Interviewer: The target is the probable molybdenum cofactor guanylyltransferase from Haloferax: MTRVAGVVLAGGRSRRFGETDKALARLDGVPLVRRTAGRVMQATDELVLNCRRDQATALEDACADLDPTLALDIDPDTGPLGGIWTGLAATDAPLSAVVACDMPFVDPTLLEFLVAEADETGADVVVPRVEDGWFQTTQAVYRTASVSMAAEEVLDSGGGRILDAFESLDVRTVGAEVLDRFDPRTFENVNTQGELDAAEAEVRRRNTEMEWE

The starting binder is this nanobody, numbered sequentially along its chain: DVQLVESGGGLVQPGGSLRLSCAASGFTFRLYAMGWFRQAPGKEREFIGAIGRFGSILYYAVSEKGRFTISRDNSKNTLYLQMNSLRPEDTAVYYCAASRVFIYRRGRFEFAYWGQGTLVTVSS

The two are predicted to dock like this:
């Protein structure tokens, strides 16, 4: 079995609730990062949390039962690619499943499928591509060493886009017809109070279904 | 082989200043984050601060903010620690550390490579 790191991206500066960190916003009493990390860990062997230095204690506490390794952003102005690189550089696992912390409905079975595709094909990247043609770069499986190297080259040149790193990599996409087999909410972000309220309703609905069935 | 060699330690009076250097070899210096730690006799190693590989991002332990300045010169493969307003409690062995990324786990920072240290003694 190929070892897989779960890399949860929590370092964004989105302050939707005043000064409250989005990663620590509570969804039905549980921090958003903990819900996401918990589901990621159903499909991975270790947890890496990418975050800012000022978040480290709070995020470690929020995910303590998962025994996380925190990969701290040293250069926060390097954009989304910087966070991905930082997380990948914190693990020796051959594959890494990278997931944004604001995706509390991430489907562990989708992550397992992406890992299997990476193992079978040898691809550097296995990334969902939804019907609008958007790459889901923050819910994807990356070959840790090769993507880390490609990302580093982009960052050294002053770039910040993961898609620029893809140009030197073997990328396999997973299309909508395959994605329909998994949780339809897997890519759902929680960015606003309205989205948080909807996510709480969905969590409560899923808990009631488990109890009933 | 990775080497980090600290220098510039010595005896200094309270209120004085000292500049430590860390010469790096065996890796591509500009690609690494660098940090300073210290260990006083009988105490655990203590994080002082760190600097990102581009030099624009500086993290300091709260207690040392304002007295200590971390800098790097990528053209000389050298990390610096400028220490001002030194106190007897700053007496310690000072260590340079390097890693591609800062790891924080179970309440402490972890780095991949470490120097042997340089002794700073602050005594009247």
């Amino acid at each position: 079995m190929t070892r897989v790191a779960g890399v949860v991206l929590a370092g964004g500066r989105s302050r939707r609730f005043g000064e409250t960190d989005k990663a620590l916003a509570r969804l039905d009493g549980v921090p958003l990062v903990r819900r996401t990390a918990g589901r990621v860990m159903q499909a991975t062997d270790e947890l890496v949390l990418n975050c800012r230095r000022d978040q480290a204690t709070a995020l470690e506490d929020a995910c303590a039962d998962l025994d996380p390794t925190l990969a701290l952003d040293i250069d926060p102005d390097t954009g989304p690619l910087g966070g991905i690189w930082t997380g990948l550089a914190a693990t020796d696992a051959p594959l890494s499943a990278v997931v944004a912390c604001d995706m509390p409905f991430v489907d562990p079975t989708l992550l397992e499928f992406l890992v299997a595709e990476a193992d079978e094909t040898g691809a550097d990247v296995v990334v969902p591509r939804v019907e609008d043609g958007w790459f889901q770069t923050t819910q994807a499986v990356y070959r840790t060493a090769s993507v880390s190297m490609a990302a580093e080259e982009v960052l050294d040149s002053g770039g910040g886009r993961i898609l620029d790193a893809f140009e030197s990599l073997d990328v396999r996409t997973v299309g909508a017809e395959v994605l329909d087999r998994f949780d339809p909410r897997t890519f759902e972000n929680v960015n606003t109070q309205g989205e948080l309220d909807a996510a709480e309703a969905e969590v409560r609905r899923r808990n009631t279904e488990m109890e009933w069935e | 082989d990775v080497q980090l060699v600290e220098s510039g330690g010595g005896l200094v009076q309270p209120g004085g200043s000292l500049r430590l250097s860390c010469a790096a070899s065996g890796f591509t210096f500009r690609l690494y984050a660098m940090g300073w730690f210290r260990q006083a006799p009988g105490k655990e190693r203590e994080f002082i601060g760190a600097i990102g590989r581009f030099g624009s991002i500086l993290y300091y332990a709260v207690s040392e903010k304002g007295r200590f300045t971390i800098s790097r010169d990528n053209s000389k493969n050298t990390l610096y620690l400028q220490m001002n307003s030194l106190r007897p409690e700053d007496t310690a062995v000072y260590y340079c550390a390097a890693s591609r990324v800062f790891i924080y786990r179970r309440g402490r920072f972890e780095f991949a490579y470490w120097g042997q240290g340089t002794l700073v003694t602050v005594s009247s």

Designer: Every structure and effect described here comes from computational prediction, not measurement.

Interviewer: Is the design with F54M and R106W a gain, a loss or neutral for binding?

Designer: A predicted loss, so the parent sequence stays. In the binder's CDR3, Trp106 keeps a hydrogen bond to target Asp67 but cannot form arginine's salt bridge. In CDR2, Met54 still lies against target Asp75, while binder Arg53 loses its bridge to target Glu152. Losing two charge pairs may explain the result, though neither substitution can be singled out.

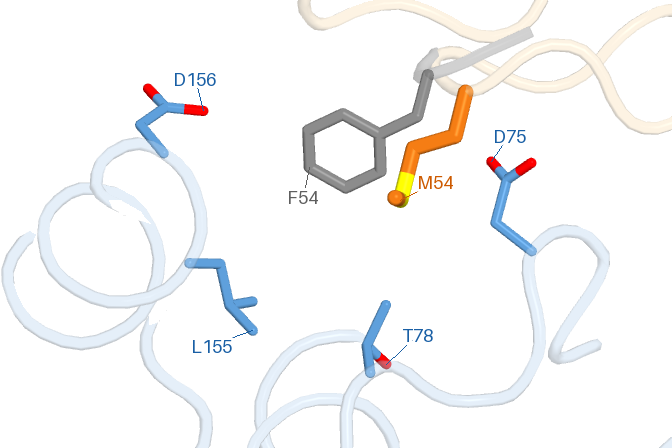
F54M near target Asp75 and Thr78, with the old side chain gray, the new one orange and target residues blue. Each close-up shows one of several predicted models, with close polar atoms joined by dashes; the text follows the consensus of the predictions, so the two can differ.

Interviewer: Would R53H, R106Y and F109Y hurt how this binder sticks?

Designer: No, the prediction shows no real effect, and they are not kept. Binder position 53 trades salt bridges with target Glu152 and Asp156 for contact with target Trp85, and position 106 again loses its bridge. Binder Tyr109 adds a hydrogen bond to target Arg53, so new contacts may offset the lost ones.

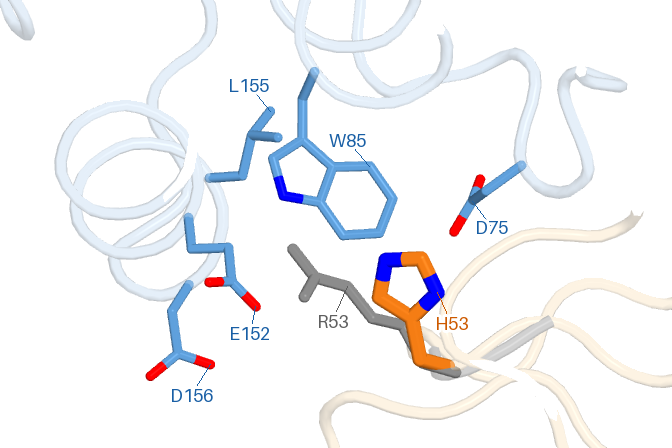
R53H with target Trp85, Glu152 and Asp156.

Interviewer: In which direction does G52R push binding?

Designer: Downward, in the model. Binder Gly52 only grazes target Ile74, whereas arginine hydrogen-bonds to that residue's backbone and reaches target Pro76. But binder Arg53 loses its bridge to target Glu152, and binder Ile57 leaves target Ile74 and Asp75. The added bulk probably displaces its CDR2 neighbours, and glycine stays.

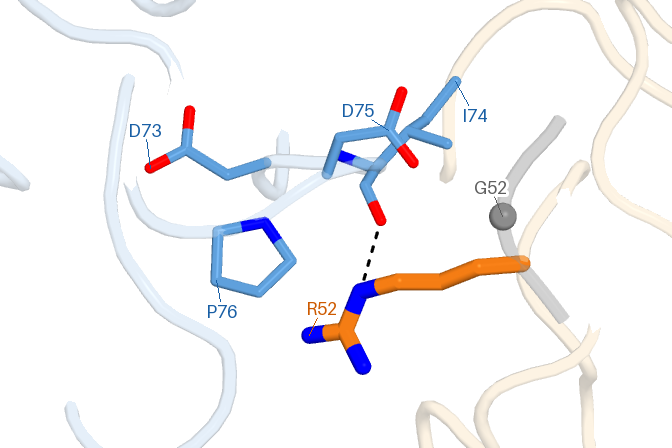
G52R beside target Ile74, Asp75 and Pro76.

Interviewer: How would you label V101H, Y104H and R105I: gain, loss or neutral?

Designer: A large predicted loss, and they are dropped. In the parent sequence, Val101 nestles against target Thr86, Ala89 and Ala90, Tyr104 covers target Ala56, Leu70 and Leu72, and Arg105 pairs with target Asp67. The design alters both nonpolar contacts and removes the charge, but it cannot be placed reliably on the target, so the cause is uncertain.

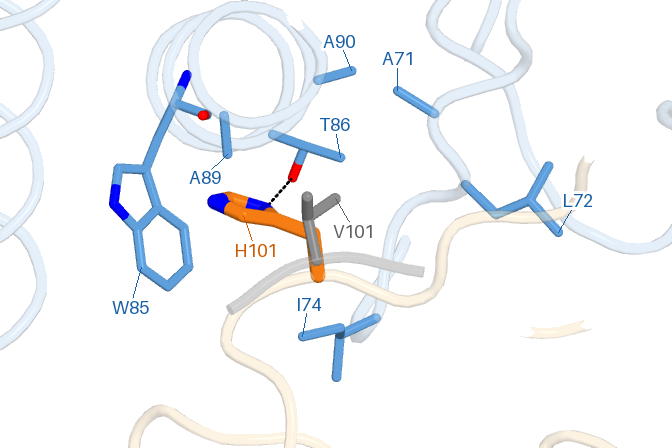
V101H with target Thr86, Ala89 and Ala90.

Interviewer: Would I51F, R53H and G107H weaken binding?

Designer: No, predicted binding hardly moves, so the parent sequence stands. Binder Phe51 just brushes target Ile74, and His53 again swaps salt bridges for contact with target Trp85. Binder His107 keeps glycine's backbone hydrogen bond to target Glu60 and adds another, without net benefit.

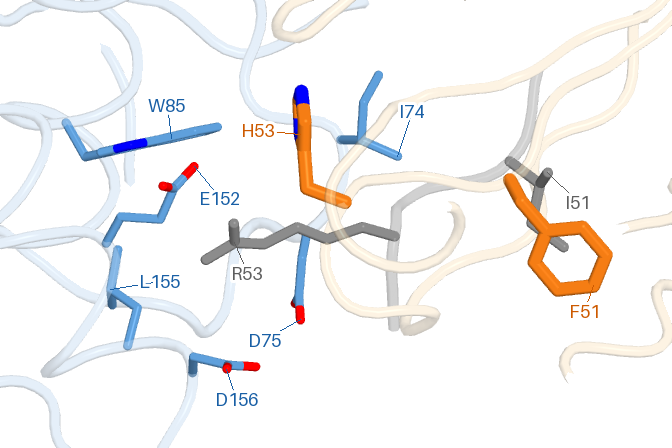
R53H and I51F with target Ile74, Trp85, Glu152 and Asp156.

Interviewer: Which way does Y104F alone move binding?

Designer: Nowhere; the prediction stays put, and tyrosine remains. Binder Phe104 preserves the packing against target Ala56, Leu70 and Leu72, and the backbone hydrogen bond to Leu70. The tyrosine hydroxyl therefore seems dispensable.

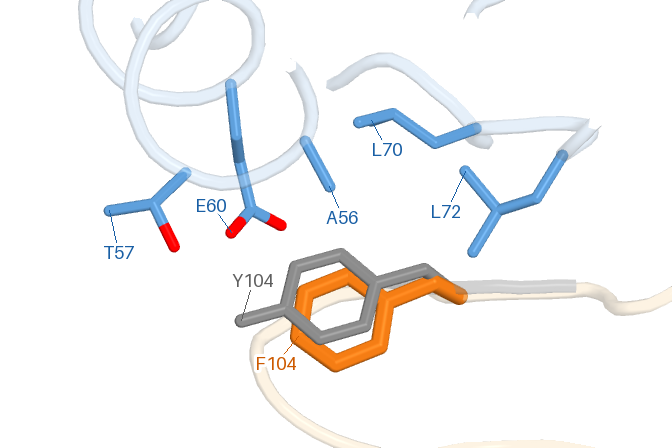
Y104F among target Ala56, Glu60, Leu70 and Leu72.

Interviewer: Gain, loss or neutral for G52K, F54H and V101Y?

Designer: A heavy predicted loss, with no trustworthy bound structure, so none is kept. Lysine puts bulk at binder position 52, where arginine fares poorly, and histidine replaces the ring resting on target Asp75. Tyrosine may also be too large for the space binder Val101 fills. Any of these could contribute.

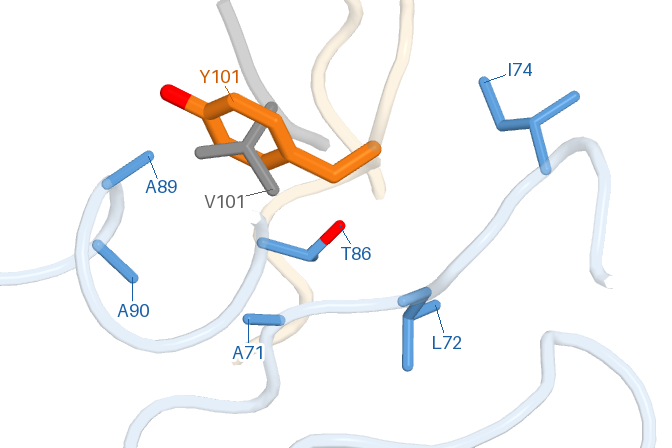
V101Y with target Thr86, Ala89 and Ala90.

Interviewer: Would L31Y, R100N and V101W hurt the binder's hold?

Designer: Yes, they are predicted to hurt badly and are discarded. Binder Leu31 and Arg100 both meet target Glu152 in the parent sequence, and asparagine cannot replace arginine's salt bridge. The new complex is too uncertain to read. Still, histidine, tyrosine and tryptophan at binder position 101 all accompany large losses, which suggests limited room without isolating the cause.

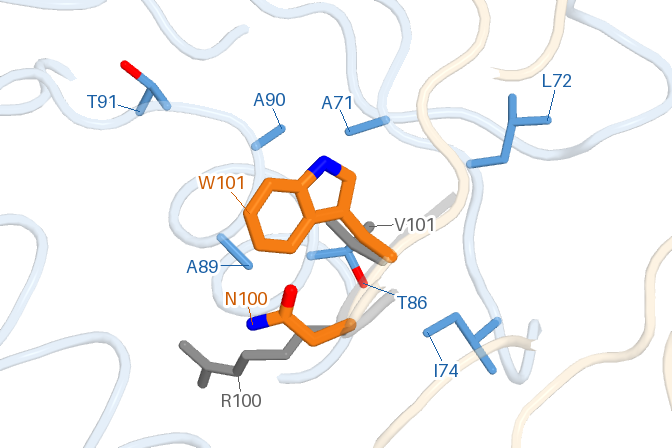
V101W and R100N near target Thr86, Ala89 and Ala90.

Interviewer: Where do F54S, I57S and R105K push binding?

Designer: Nowhere much, by prediction, so the parent sequence stays. The binder's new serines replace hydrophobic packing with hydrogen bonds to target Asp75 and the backbone of Ile74, suggesting that this edge accepts small polar groups. Binder Lys105 retains the positive charge and the bridge to target Asp67.

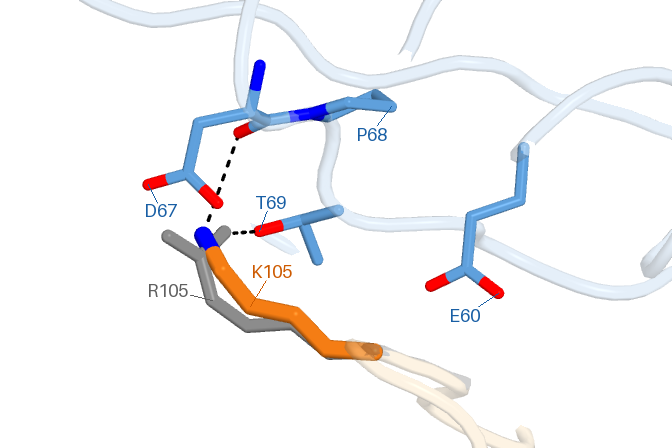
R105K beside target Asp67 and Thr69.

Interviewer: Does Y59D count as a gain, a loss or neutral?

Designer: A predicted gain, and this becomes the parent sequence. Binder Tyr59 leans on target Arg53 and hydrogen-bonds to the backbone of target Asp73, whereas Asp59 makes no lasting contact. CDR2 also shifts: Ile57 loses its packing, Ser56 meets target Asp75 and Leu58 meets target Arg53. These contacts do not clearly explain the improvement.

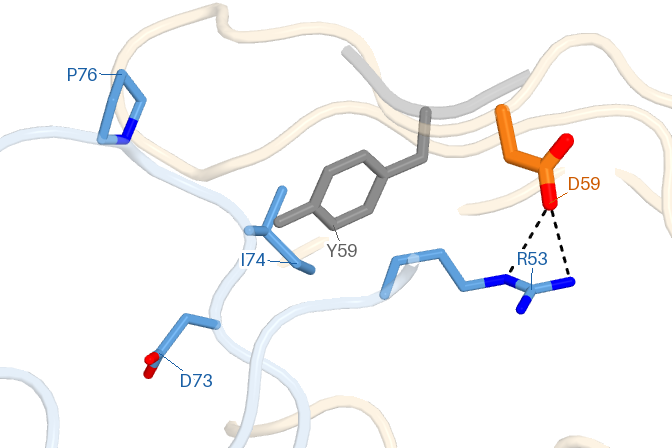
Y59D with target Arg53, Asp73 and Ile74.

Interviewer: Would D59Y, Y104M and R105K hurt binding?

Designer: No, little change is expected, and they are not adopted. The restored binder Tyr59 finds no stable partner here. Binder Met104 loses the ring's contacts with target Glu60 and Leu72 but keeps the backbone bond to target Leu70, while Lys105 still pairs with target Asp67. Position 104 apparently need not be aromatic.

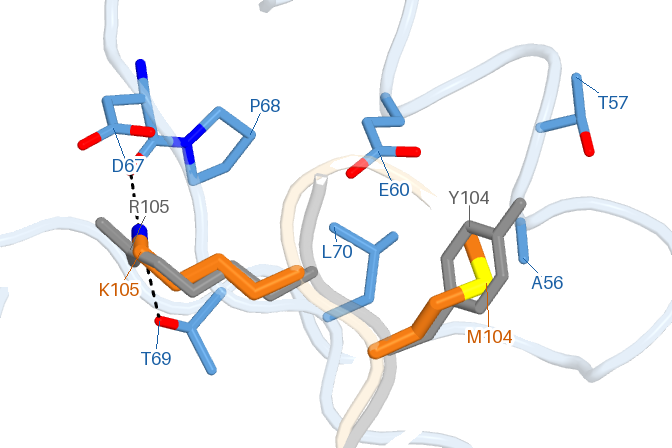
Y104M and R105K with target Ala56, Asp67 and Leu70.

Interviewer: In which direction do L31K, F102L and Y104R take binding?

Designer: Upward, in the prediction, and all three enter the parent sequence. Where tyrosine simply rests against target Glu60, binder Arg104 forms a salt bridge and adds a hydrogen bond to target Thr57, despite the like charge of target Arg53 nearby. Binder Leu102 preserves phenylalanine's contacts with target Leu72 and Ile74, and Lys31 only skims target Glu152. The new bridge is a plausible cause, though the substitutions come together.

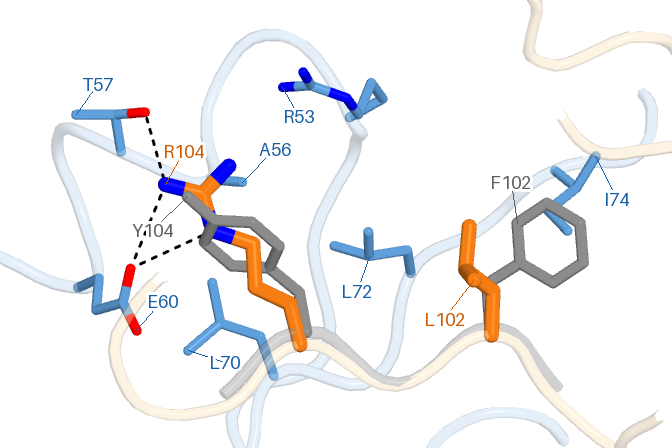
Y104R and F102L with target Thr57, Glu60, Leu72 and Ile74.

Interviewer: What label fits A33V with D59Y?

Designer: Gain, as modelled, and both carry forward. In CDR1, Val33 packs against target Ile74, which alanine scarcely reaches. Unlike aspartate, binder Tyr59 lies on target Arg53 and Leu72 and hydrogen-bonds to the former's backbone. Binder Arg53 moves its salt bridge from target Glu152 to Asp75, while binder Lys31 takes over Glu152. Since removing Tyr59 is favourable in the starting sequence, its value may depend on its neighbours, or Val33 may supply the gain.

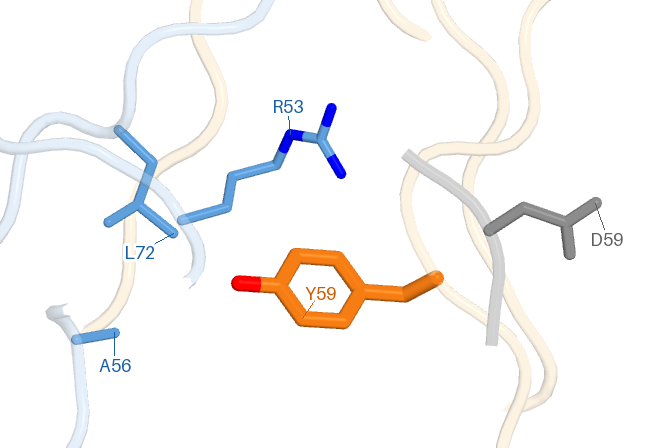
D59Y beside target Arg53, Ala56 and Leu72.

Interviewer: Would I103V and R105K loosen the binder's grip?

Designer: No, the predicted effect is negligible, and the parent sequence is retained. Binder Val103 reaches target Ala90 just as isoleucine does. Binder Lys105 keeps the bridge to target Asp67 and adds hydrogen bonds to that residue's backbone and to target Thr69. Both substitutions seem to conserve the chemistry that matters.

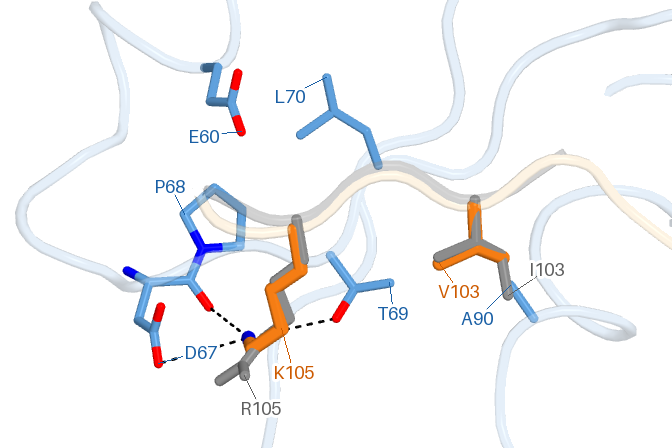
R105K and I103V with target Asp67, Thr69 and Ala90.

Interviewer: Which way do K31I, L102F and R104E push binding?

Designer: Sharply downward, by prediction, so they are dropped. Binder Glu104 keeps its backbone bond but puts a negative charge beside target Glu60 in place of a salt bridge. Binder Ile31 gives up lysine's bridges to target Glu152 and Asp156, and Phe102 holds target Leu72 but loses Ile74. Earlier parent sequences tolerate Phe102, so the charge changes are the likelier causes.

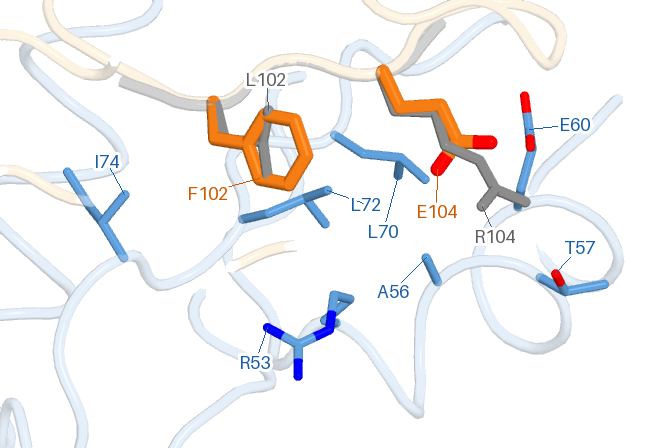
R104E and L102F with target Thr57, Glu60, Leu72 and Ile74.

Interviewer: Which design is best overall?

Designer: The one carrying L31K, A33V, F102L and Y104R, with Tyr59 restored. It is predicted to bind far better than the start, with a confidently modelled interface: DVQLVESGGGLVQPGGSLRLSCAASGFTFRKYVMGWFRQAPGKEREFIGAIGRFGSILYYAVSEKGRFTISRDNSKNTLYLQMNSLRPEDTAVYYCAASRVLIRRRGRFEFAYWGQGTLVTVSS

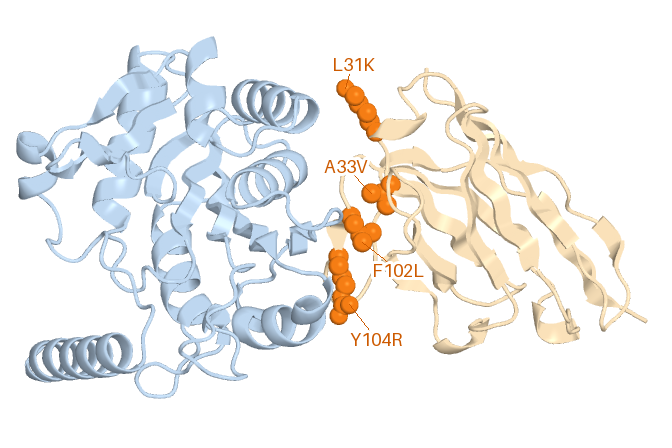
The final complex, with the target pale blue, the binder pale orange and side chains that differ from the start as orange spheres.

Interviewer: What does this target want from a binder?

Designer: The predictions favour a CDR3 whose backbone at positions 102 and 104 pairs with target Leu72 and Leu70. Around that pairing they favour nonpolar binder side chains: a compact valine at 101 against the target helix spanning Trp85 to Ala90, leucine at 102, and isoleucine or valine at 103. Binder Val33, Leu58 and Tyr59 extend the packing over target Ile74, Arg53 and Leu72.

They also favour positive charges facing the target's acids. Binder Arg104 meets target Glu60, arginine or lysine at 105 and Arg106 meet target Asp67, and Lys31 and Arg100 meet target Glu152, with the lysine also reaching Asp156. Binder positions 53, 54 and 57 look more forgiving. The predictions argue against long side chains at binder position 52 and, on evidence from combined substitutions, against large rings at 101, an acid at 104, and giving up salt bridges without compensating contacts.